Scientist: The target is a chaperonin-like RbcX protein from Streptophyta.

Target sequence: MFVPGFGEKSPEAKAADSLHNFFTFTALKIVLSQLQSYNPDAYKDLMEFAQKSPLKDGDEFVHQLMRVSPQHKTLAMRILEVRSAYASEDFEWDNVQKLSKKRMEESNTKVLREFLQQSSGMS

Starting binder sequence: DDLFEWLLEIYKIQLKEADEDARKVLKKAYRKALKKLAKHFGVDPEEVEEMAEEVEEEVEEES

This is the structural model for those sequences.
């Protein structure tokens, strides 16, 4: 991975991708903890989905979650809100964290676009 | 139940998926993230760092 000029991501970019997934699944756990108290039915549904899904690719996890039902779409948006709060500039991050933040912002934009297209179209 | 057990399992998965070059960089970034989260949630950062070291050794042994 020391030939970055030929389509290969740098080690830092690869690590940023892994950290992106870490923050996504951290947010999942935080949302689960919140739901356990105030919305046990949503907690159960999200936990069942999470148990069936690989915890490897955070963007894929969120995309699949959005496709389950309107209630699951809302849970996916909550996960993104929590992810953004904990991956924010409050930490003094190095280059890897900056790349992870950029990846998160791109992911949030993409997911929000899909959410609005599906919801506003009602079609 | 335990947030940090969850976080360490995710760390293990991400380390296993990363190549050797990315693992070196990820360990440094992950340590910073775990320590900051430990302070945020009122957990001893030294205990979380010890648990992270155990995960790193486990992944290396499987490699």
């Amino acid at each position: 991975m020391f030939v970055p000029g030929f389509g290969e991501k740098s080690p830092e970019a690869k690590a940023a991708d892994s950290l992106h997934n870490f923050f996504t699944f951290t947010a999942l756990k935080i949302v689960l903890s919140q739901l356990q108290s105030y919305n046990p039915d949503a907690y159960k549904d999200l936990m069942e989905f999470a148990q069936k899904s690989p915890l490897k690719d955070g963007d894929e996890f969120v995309h699949q979650l959005m496709r389950v039902s309107p209630q699951h779409k809302t849970l996916a948006m909550r996960i993104l809100e929590v992810r953004s709060a904990y991956a924010s500039e409050d930490f003094e991050w190095d280059n890897v964290q900056k790349l992870s933040k950029k990846r998160m912002e791109e992911s949030n934009t993409k997911v929000l676009r899909e959410f609005l297209q599906q919801s506003s179209g009602m079609s | 139940d335990d947030l940090f057990e969850w976080l360490l399992e995710i760390y293990k998965i991400q380390l296993k998926e990363a190549d050797e070059d990315a693992r070196k960089v990820l360990k440094k970034a992950y340590r910073k993230a775990l320590k900051k989260l430990a302070k945020h949630f009122g957990v001893d950062p030294e205990e979380v760092e010890e648990m992270a070291e155990e995960v790193e050794e486990e992944v290396e042994e499987e490699s």

All structures and outcomes here are computed predictions, with no experimental check.

What happens when binder Leu7 goes to Tyr and Leu26 to Met?

Colleague: Predicted affinity decreases. Leu7 originally rests against the target's Phe22 and Thr26, and Leu26 against its Ala15 and Ser18. The variant has no reliable binding geometry, so its contacts cannot explain the loss. The starting design remains the running best.

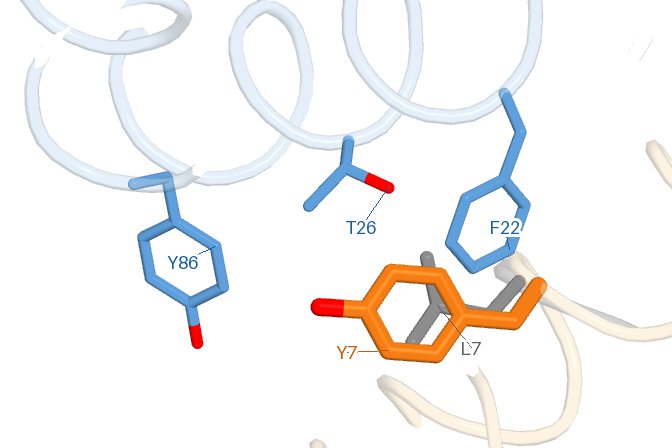
Leu7 to Tyr near target Phe22, Thr26 and Tyr86, with the old side chain gray, the new one orange and target residues blue. Throughout, dashed lines are the polar contacts of just the one model drawn; the text counts only contacts that most of the models share.

Scientist: What about Ile13 to Ala, Leu26 to Asp and Tyr30 to Phe?

Colleague: Predicted affinity is far lower, and the binder's placement is uncertain. Previously, Ile13 touches target Leu55 and Lys56, and Tyr30 touches target Phe22. Burying Asp's charge beside target Ala15 could be costly, although the changes cannot be separated.

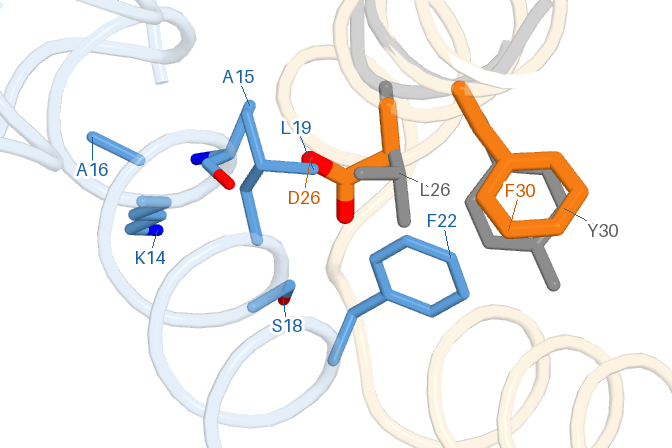
Leu26 to Asp and Tyr30 to Phe, overlaid on the earlier pose near target Ala15, Ser18 and Phe22.

Scientist: And Ala29 to Pro, Tyr30 to Asn and Leu37 to Arg, all in the second helix?

Colleague: Predicted affinity decreases sharply, with no dependable pose. In the running best, Ala29 meets target Val96, Tyr30 meets Phe22, and Leu37 meets Phe22 and Tyr86. Proline may disrupt the helix, while Asn and Arg probably suit this hydrophobic surface poorly.

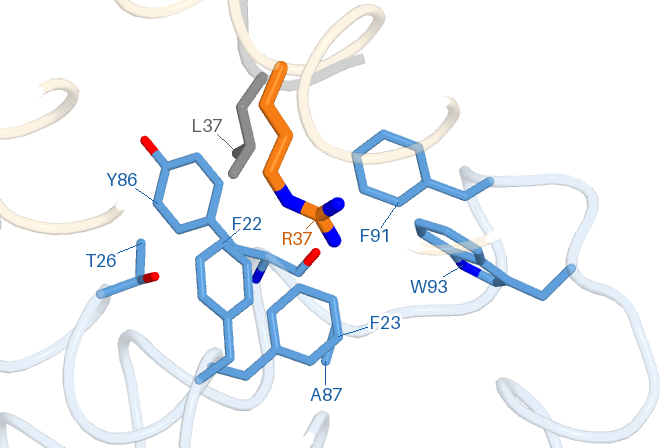
Leu37 to Arg, overlaid on the earlier pose near target Phe22, Tyr86 and Phe91.

Scientist: How does Trp6 to Phe fare with Ala18 to Leu?

Colleague: Predicted affinity increases, making this the running best. Phe6 keeps the target's Phe25, Lys29 and Leu55 as neighbors, but gives up Trp's backbone hydrogen bond to Phe25 and its reach to Leu28 and Leu32. In the binder's loop, Leu18 touches target Lys14, where Ala had no lasting contact. The smaller ring may fit better, or the added loop contact may supply the gain.

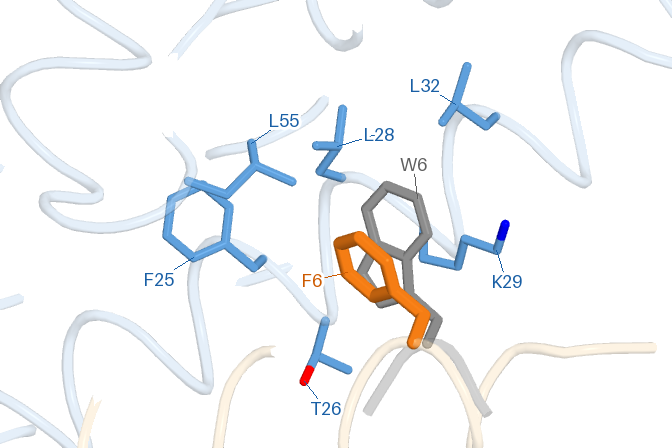
Trp6 to Phe near target Phe25, Leu28, Lys29, Leu32 and Leu55.

Scientist: Building on that, what do Ile13 to Tyr and Asp19 to Tyr do?

Colleague: They make predicted affinity much lower. Ile13 lies against target Lys56, and Asp19 forms a salt bridge with target Lys14. The new pose is unreliable, but Tyr cannot supply Asp's negative charge, which may contribute.

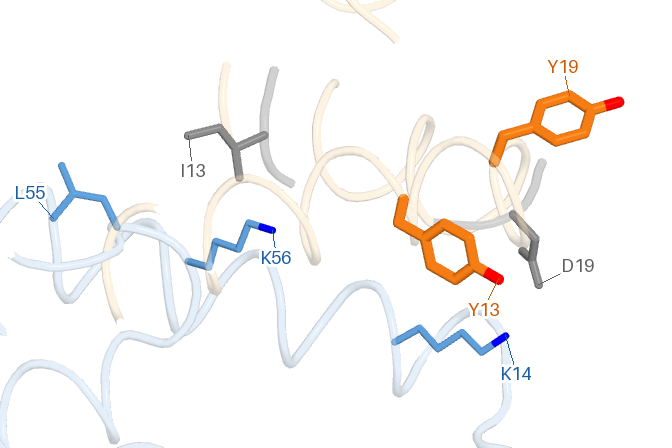
Asp19 to Tyr and Ile13 to Tyr, overlaid on the earlier pose near target Lys14, Leu55 and Lys56.

Scientist: What about Leu26 to Phe with Lys28 to Arg?

Colleague: Predicted affinity is much higher, and both changes join the running best. Phe26 retains contact with target Ala15 and Ser18 and also reaches Leu19, suggesting that the ring fills this patch more completely. Neither Lys nor Arg at binder position 28 holds a steady contact here. Phe26 is the likelier contributor, though it is not isolated.

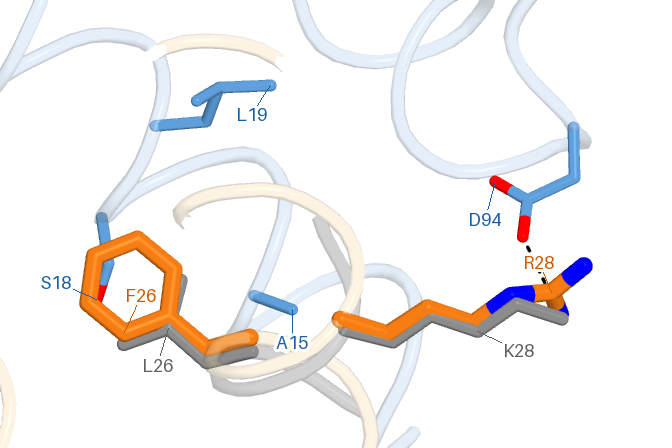
Leu26 to Phe and Lys28 to Arg near target Ala15, Ser18, Leu19 and Asp94.

Scientist: Suppose we change Leu7 to Gln, Gln14 to Gly and Ala29 to Ile.

Colleague: There is a large decrease in predicted affinity. Gly14 loses Gln's packing on target Ser18 and Asn21 and its hydrogen bonds to Asn21 and the Lys56 backbone. Gln7 keeps target Phe22 but trades Thr26 for a hydrogen bond to the Phe25 backbone. Ile29 extends beyond target Val96 to Leu19, Asp94 and Gln97. These additions apparently cannot compensate as the first helix loses contact around target Leu55 and Lys56.

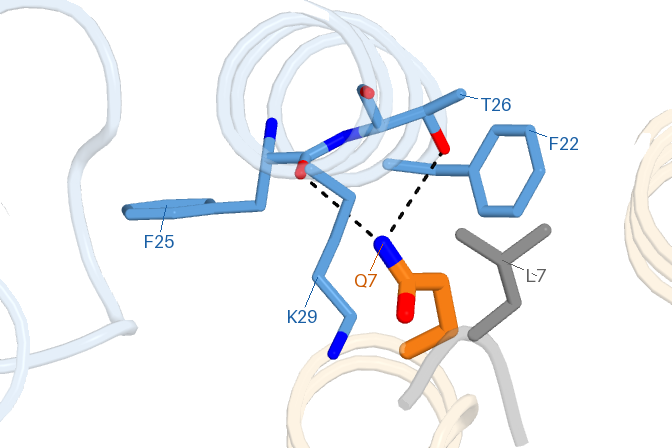
Leu7 to Gln near target Phe22, Phe25, Thr26 and Lys29.

Scientist: And Ala22 to Lys with Lys36 to Gln?

Colleague: Predicted affinity is far lower. Lys22 still touches target Pro11 and Lys14, but binder Asp19 loses its salt bridge to Lys14, and binder Asp21 leaves Pro11. Extra bulk and positive charge may unsettle that corner. Gln36 also only grazes target Phe91, against which Lys lay.

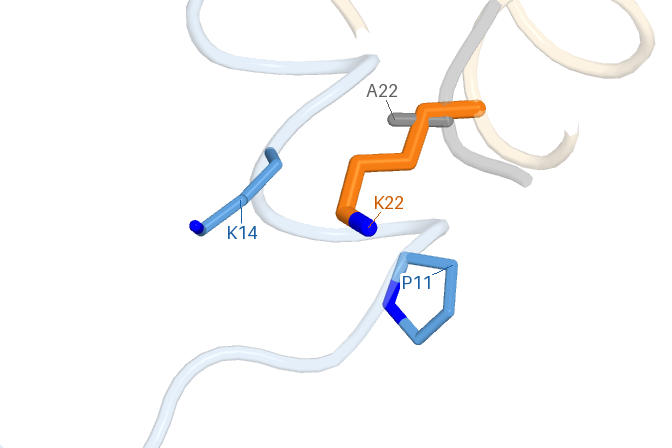
Ala22 to Lys near target Pro11 and Lys14.

Scientist: What comes of Lys24 to Pro and Lys32 to Arg?

Colleague: Predicted affinity is essentially unchanged, so the running best stays. Neither lysine has a persistent target contact. Pro24 makes none either, and Arg32 just brushes target Glu92. Proline may be tolerated because it sits near the start of its helix.

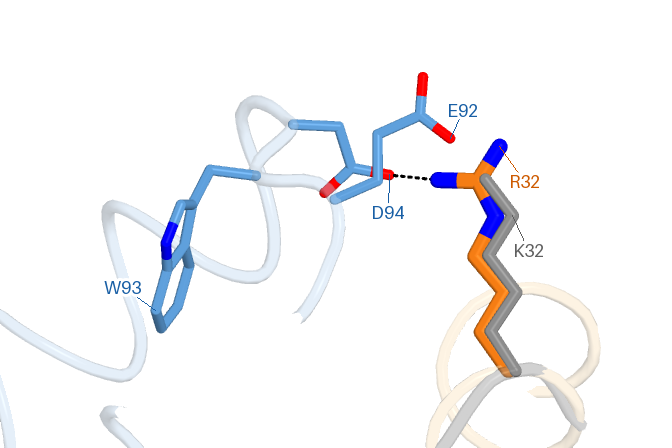
Lys32 to Arg near target Glu92, Trp93 and Asp94.

Scientist: How about Ile10 to Ala and Gln14 to Leu, in the first helix?

Colleague: Predicted affinity decreases greatly. Ile10 nestles against target Phe22, Phe25 and Leu55, which Ala seems too short to reach. Leu14 touches target Ser18 and Phe22 but cannot make Gln's side-chain hydrogen bonds. Binder Ile13 and Glu17 also lose their packing on target Lys56, suggesting this stretch of helix loosens.

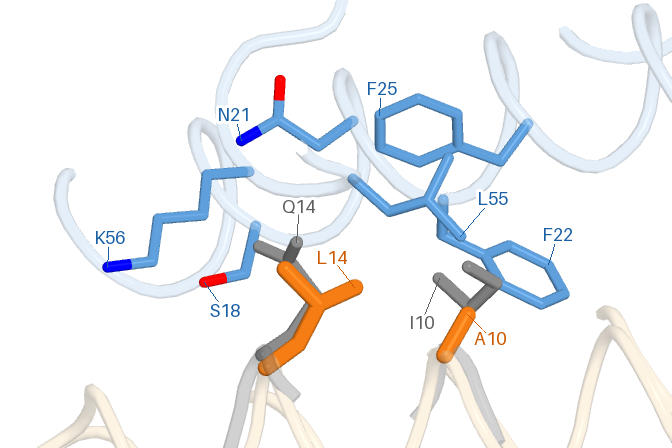
Gln14 to Leu and Ile10 to Ala near target Asn21, Phe22, Phe25, Leu55 and Lys56.

Scientist: What about Leu3 to Phe and His40 to Asn?

Colleague: Predicted affinity holds about level, and neither change is kept. Phe3 adds target Ile30 to Leu's contact with Lys29. Asn40 scarcely reaches target Tyr86, which His both packs against and hydrogen-bonds to. The effects may cancel, or both may be small.

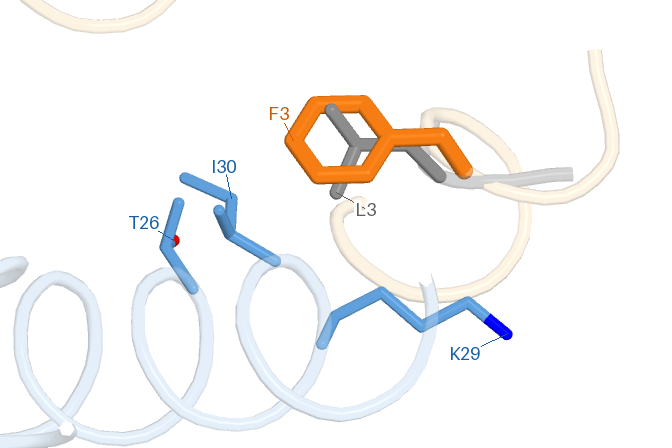
Leu3 to Phe near target Thr26, Lys29 and Ile30.

Scientist: And Ala22 to Trp with Phe41 to Ile?

Colleague: Predicted affinity is much lower, and no convincing pose emerges. Ala22 sits against target Pro11 and Lys14, where Trp may be too large, echoing the Lys design. Replacing Phe41 could also disturb its packing on target Ile30 and Tyr86.

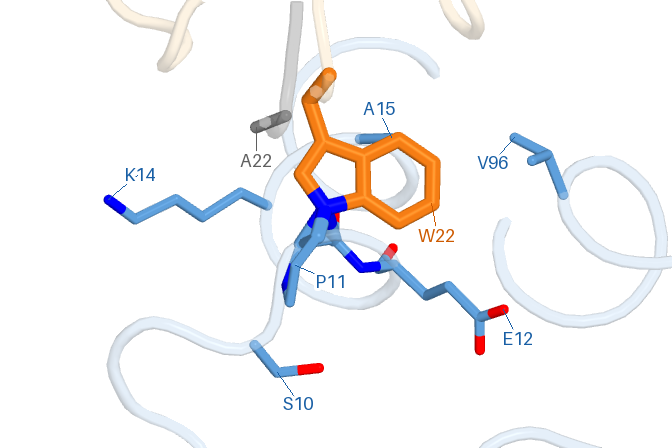
Ala22 to Trp near target Pro11, Glu12, Lys14 and Ala15.

Scientist: What happens with Gln14 to Met and Leu18 to Tyr?

Colleague: Predicted affinity decreases steeply, and the binding geometry is unresolved. Met resembles Gln in length but lacks the amide that bonds to target Asn21 and the Lys56 backbone. That is a plausible cause, though Tyr18 may also fit worse than Leu beside target Lys14.

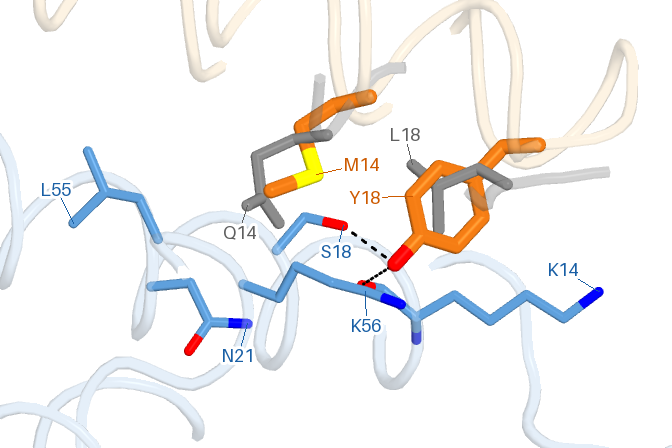
Gln14 to Met and Leu18 to Tyr near target Lys14, Ser18, Asn21 and Lys56.

Scientist: How do Asp21 to Glu, Lys24 to Pro and Ala29 to Val fare?

Colleague: Predicted affinity hardly moves, leaving the running best in place. Glu21 has only a faint version of Asp's contact with target Pro11, and Pro24 again has no stable partner. Val29 meets target Val96 just as Ala does, so a little extra bulk seems acceptable there.

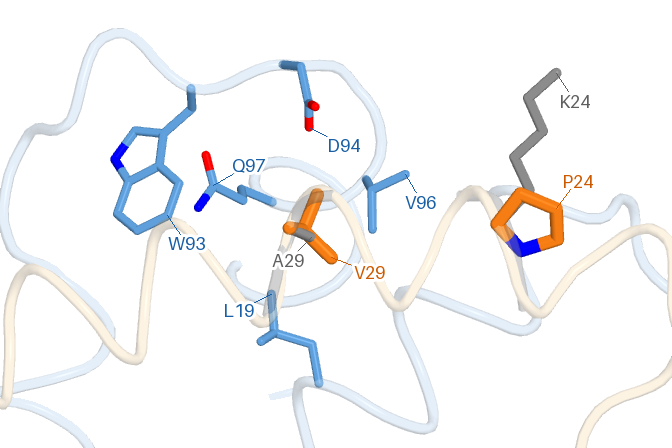
Ala29 to Val and Lys24 to Pro, with target Leu19, Asp94, Val96 and Gln97.

Scientist: What about Val25 to Tyr, Tyr30 to Met and Glu49 to Ala?

Colleague: Predicted affinity is higher, and this becomes the running best. Val25 touches target Glu12 and Ala15, whereas Tyr25 spans Pro11, Glu12 and Val96 and hydrogen-bonds to Glu12. Met30 keeps the contact with target Phe22, which binder Leu34 now touches too. Position 49, in the binder's third helix, has no steady target contact either way. Tyr's ring and hydroxyl offer a plausible explanation, but the changes share the credit.

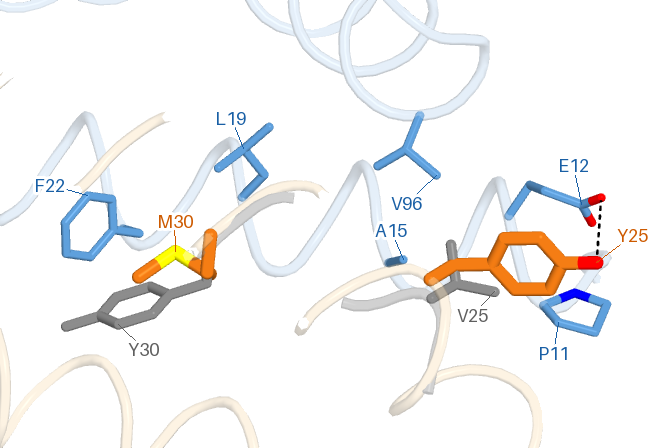
Val25 to Tyr and Tyr30 to Met near target Pro11, Glu12, Phe22 and Val96.

Scientist: From there, what do Ile10 to Val, Ala22 to Ser and Phe41 to Tyr give?

Colleague: Much the same predicted affinity, so none is carried forward. Val10 keeps target Phe22 and Phe25 but loses Leu55. Ser22 preserves Ala's contacts with target Pro11 and Lys14, consistent with a preference for small residues. Tyr41 loses target Ile30 but adds a hydrogen bond to its other packing partner, Tyr86.

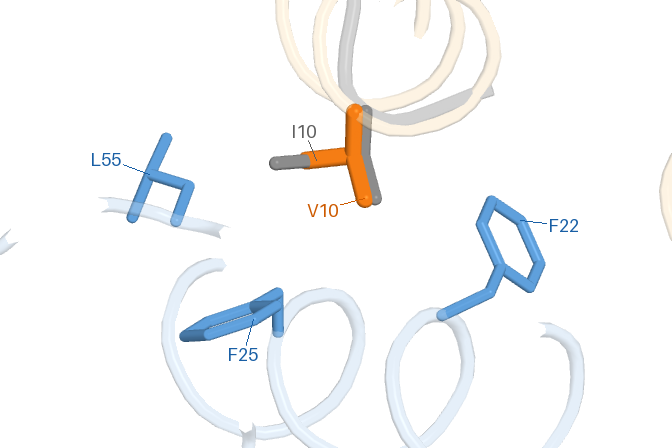
Ile10 to Val near target Phe22, Phe25 and Leu55.

Scientist: And Asp2 to Tyr with Glu17 to Asp?

Colleague: Predicted affinity is about the same, and the running best stands. Asp17 preserves Glu's packing and salt bridge with target Lys56. Tyr2 gives up Asp's salt bridge to target Lys29 and merely skims it, suggesting that this pairing at the binder's tip matters little.

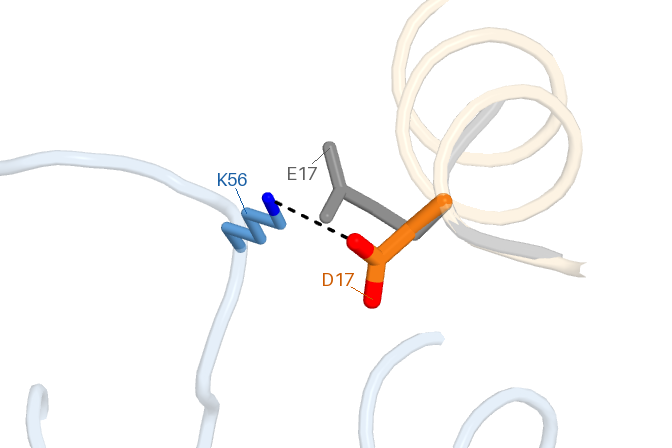
Glu17 to Asp beside target Lys56.

Scientist: What about Leu3 to Ser and Gln14 to Leu?

Colleague: Predicted affinity decreases. Ser3 still touches target Lys29. Leu14 keeps target Ser18 and Asn21 as neighbors and adds Phe22, but the hydrogen bonds to Asn21 and the Lys56 backbone disappear, as does binder Tyr25's bond to target Glu12. Added hydrophobic contact seems a poor substitute for Gln's amide, although Ser3 may contribute.

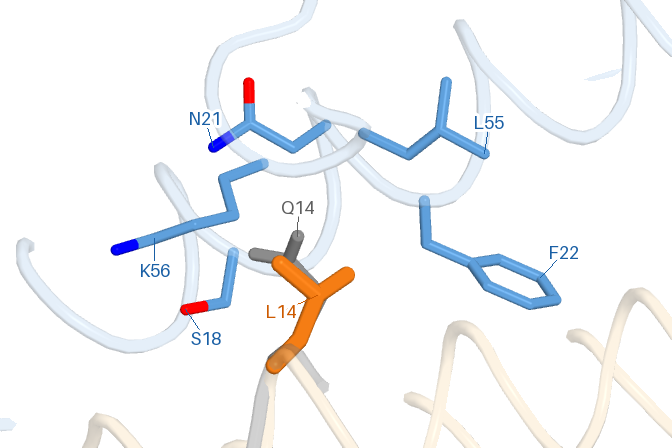
Gln14 to Leu near target Ser18, Asn21, Phe22, Leu55 and Lys56.

Scientist: Which design is best overall?

Colleague: The one combining Trp6 to Phe, Ala18 to Leu, Val25 to Tyr, Leu26 to Phe, Lys28 to Arg, Tyr30 to Met and Glu49 to Ala. Its predicted affinity is far higher than the start's, and its interface is confidently modelled, now with Arg28 forming a salt bridge to target Asp94.

Its sequence is: DDLFEFLLEIYKIQLKELDEDARKYFKRAMRKALKKLAKHFGVDPEEVAEMAEEVEEEVEEES

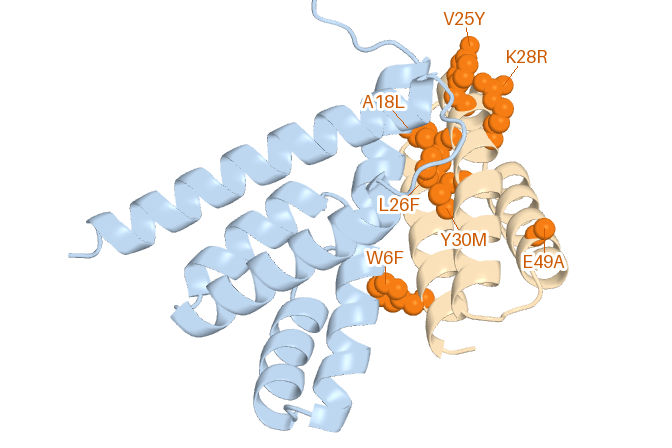
The final complex, with the target pale blue, the binder pale orange and side chains that differ from the start shown as orange spheres.

Scientist: So what does this target want from a binder?

Colleague: The predictions favor hydrophobic side chains from two helices covering the target's Phe22, Phe25, Leu55 and Tyr86. On the binder, that means Phe6, Leu7, Ile or Val at 10, Met30, Leu34, Leu37 and an aromatic residue at 41. Phe26 suits the patch around target Leu19, and Tyr25 offers both packing and a hydrogen bond to target Glu12.

Among polar contacts, they favor binder Gln14 for target Asn21 and the Lys56 backbone, since every design replacing it has lower predicted affinity. They also favor acidic residues at binder positions 17 and 19, facing target Lys56 and Lys14, with Leu18 between them.

They favor keeping binder position 22 small, as Ala or Ser, and position 29 as Ala or Val. The things to avoid appear to be bulk at 22, shrinking Ile10 to Ala, charge at 26 or 37, and proline in mid-helix. Because every design combines changes, each of these preferences remains an inference.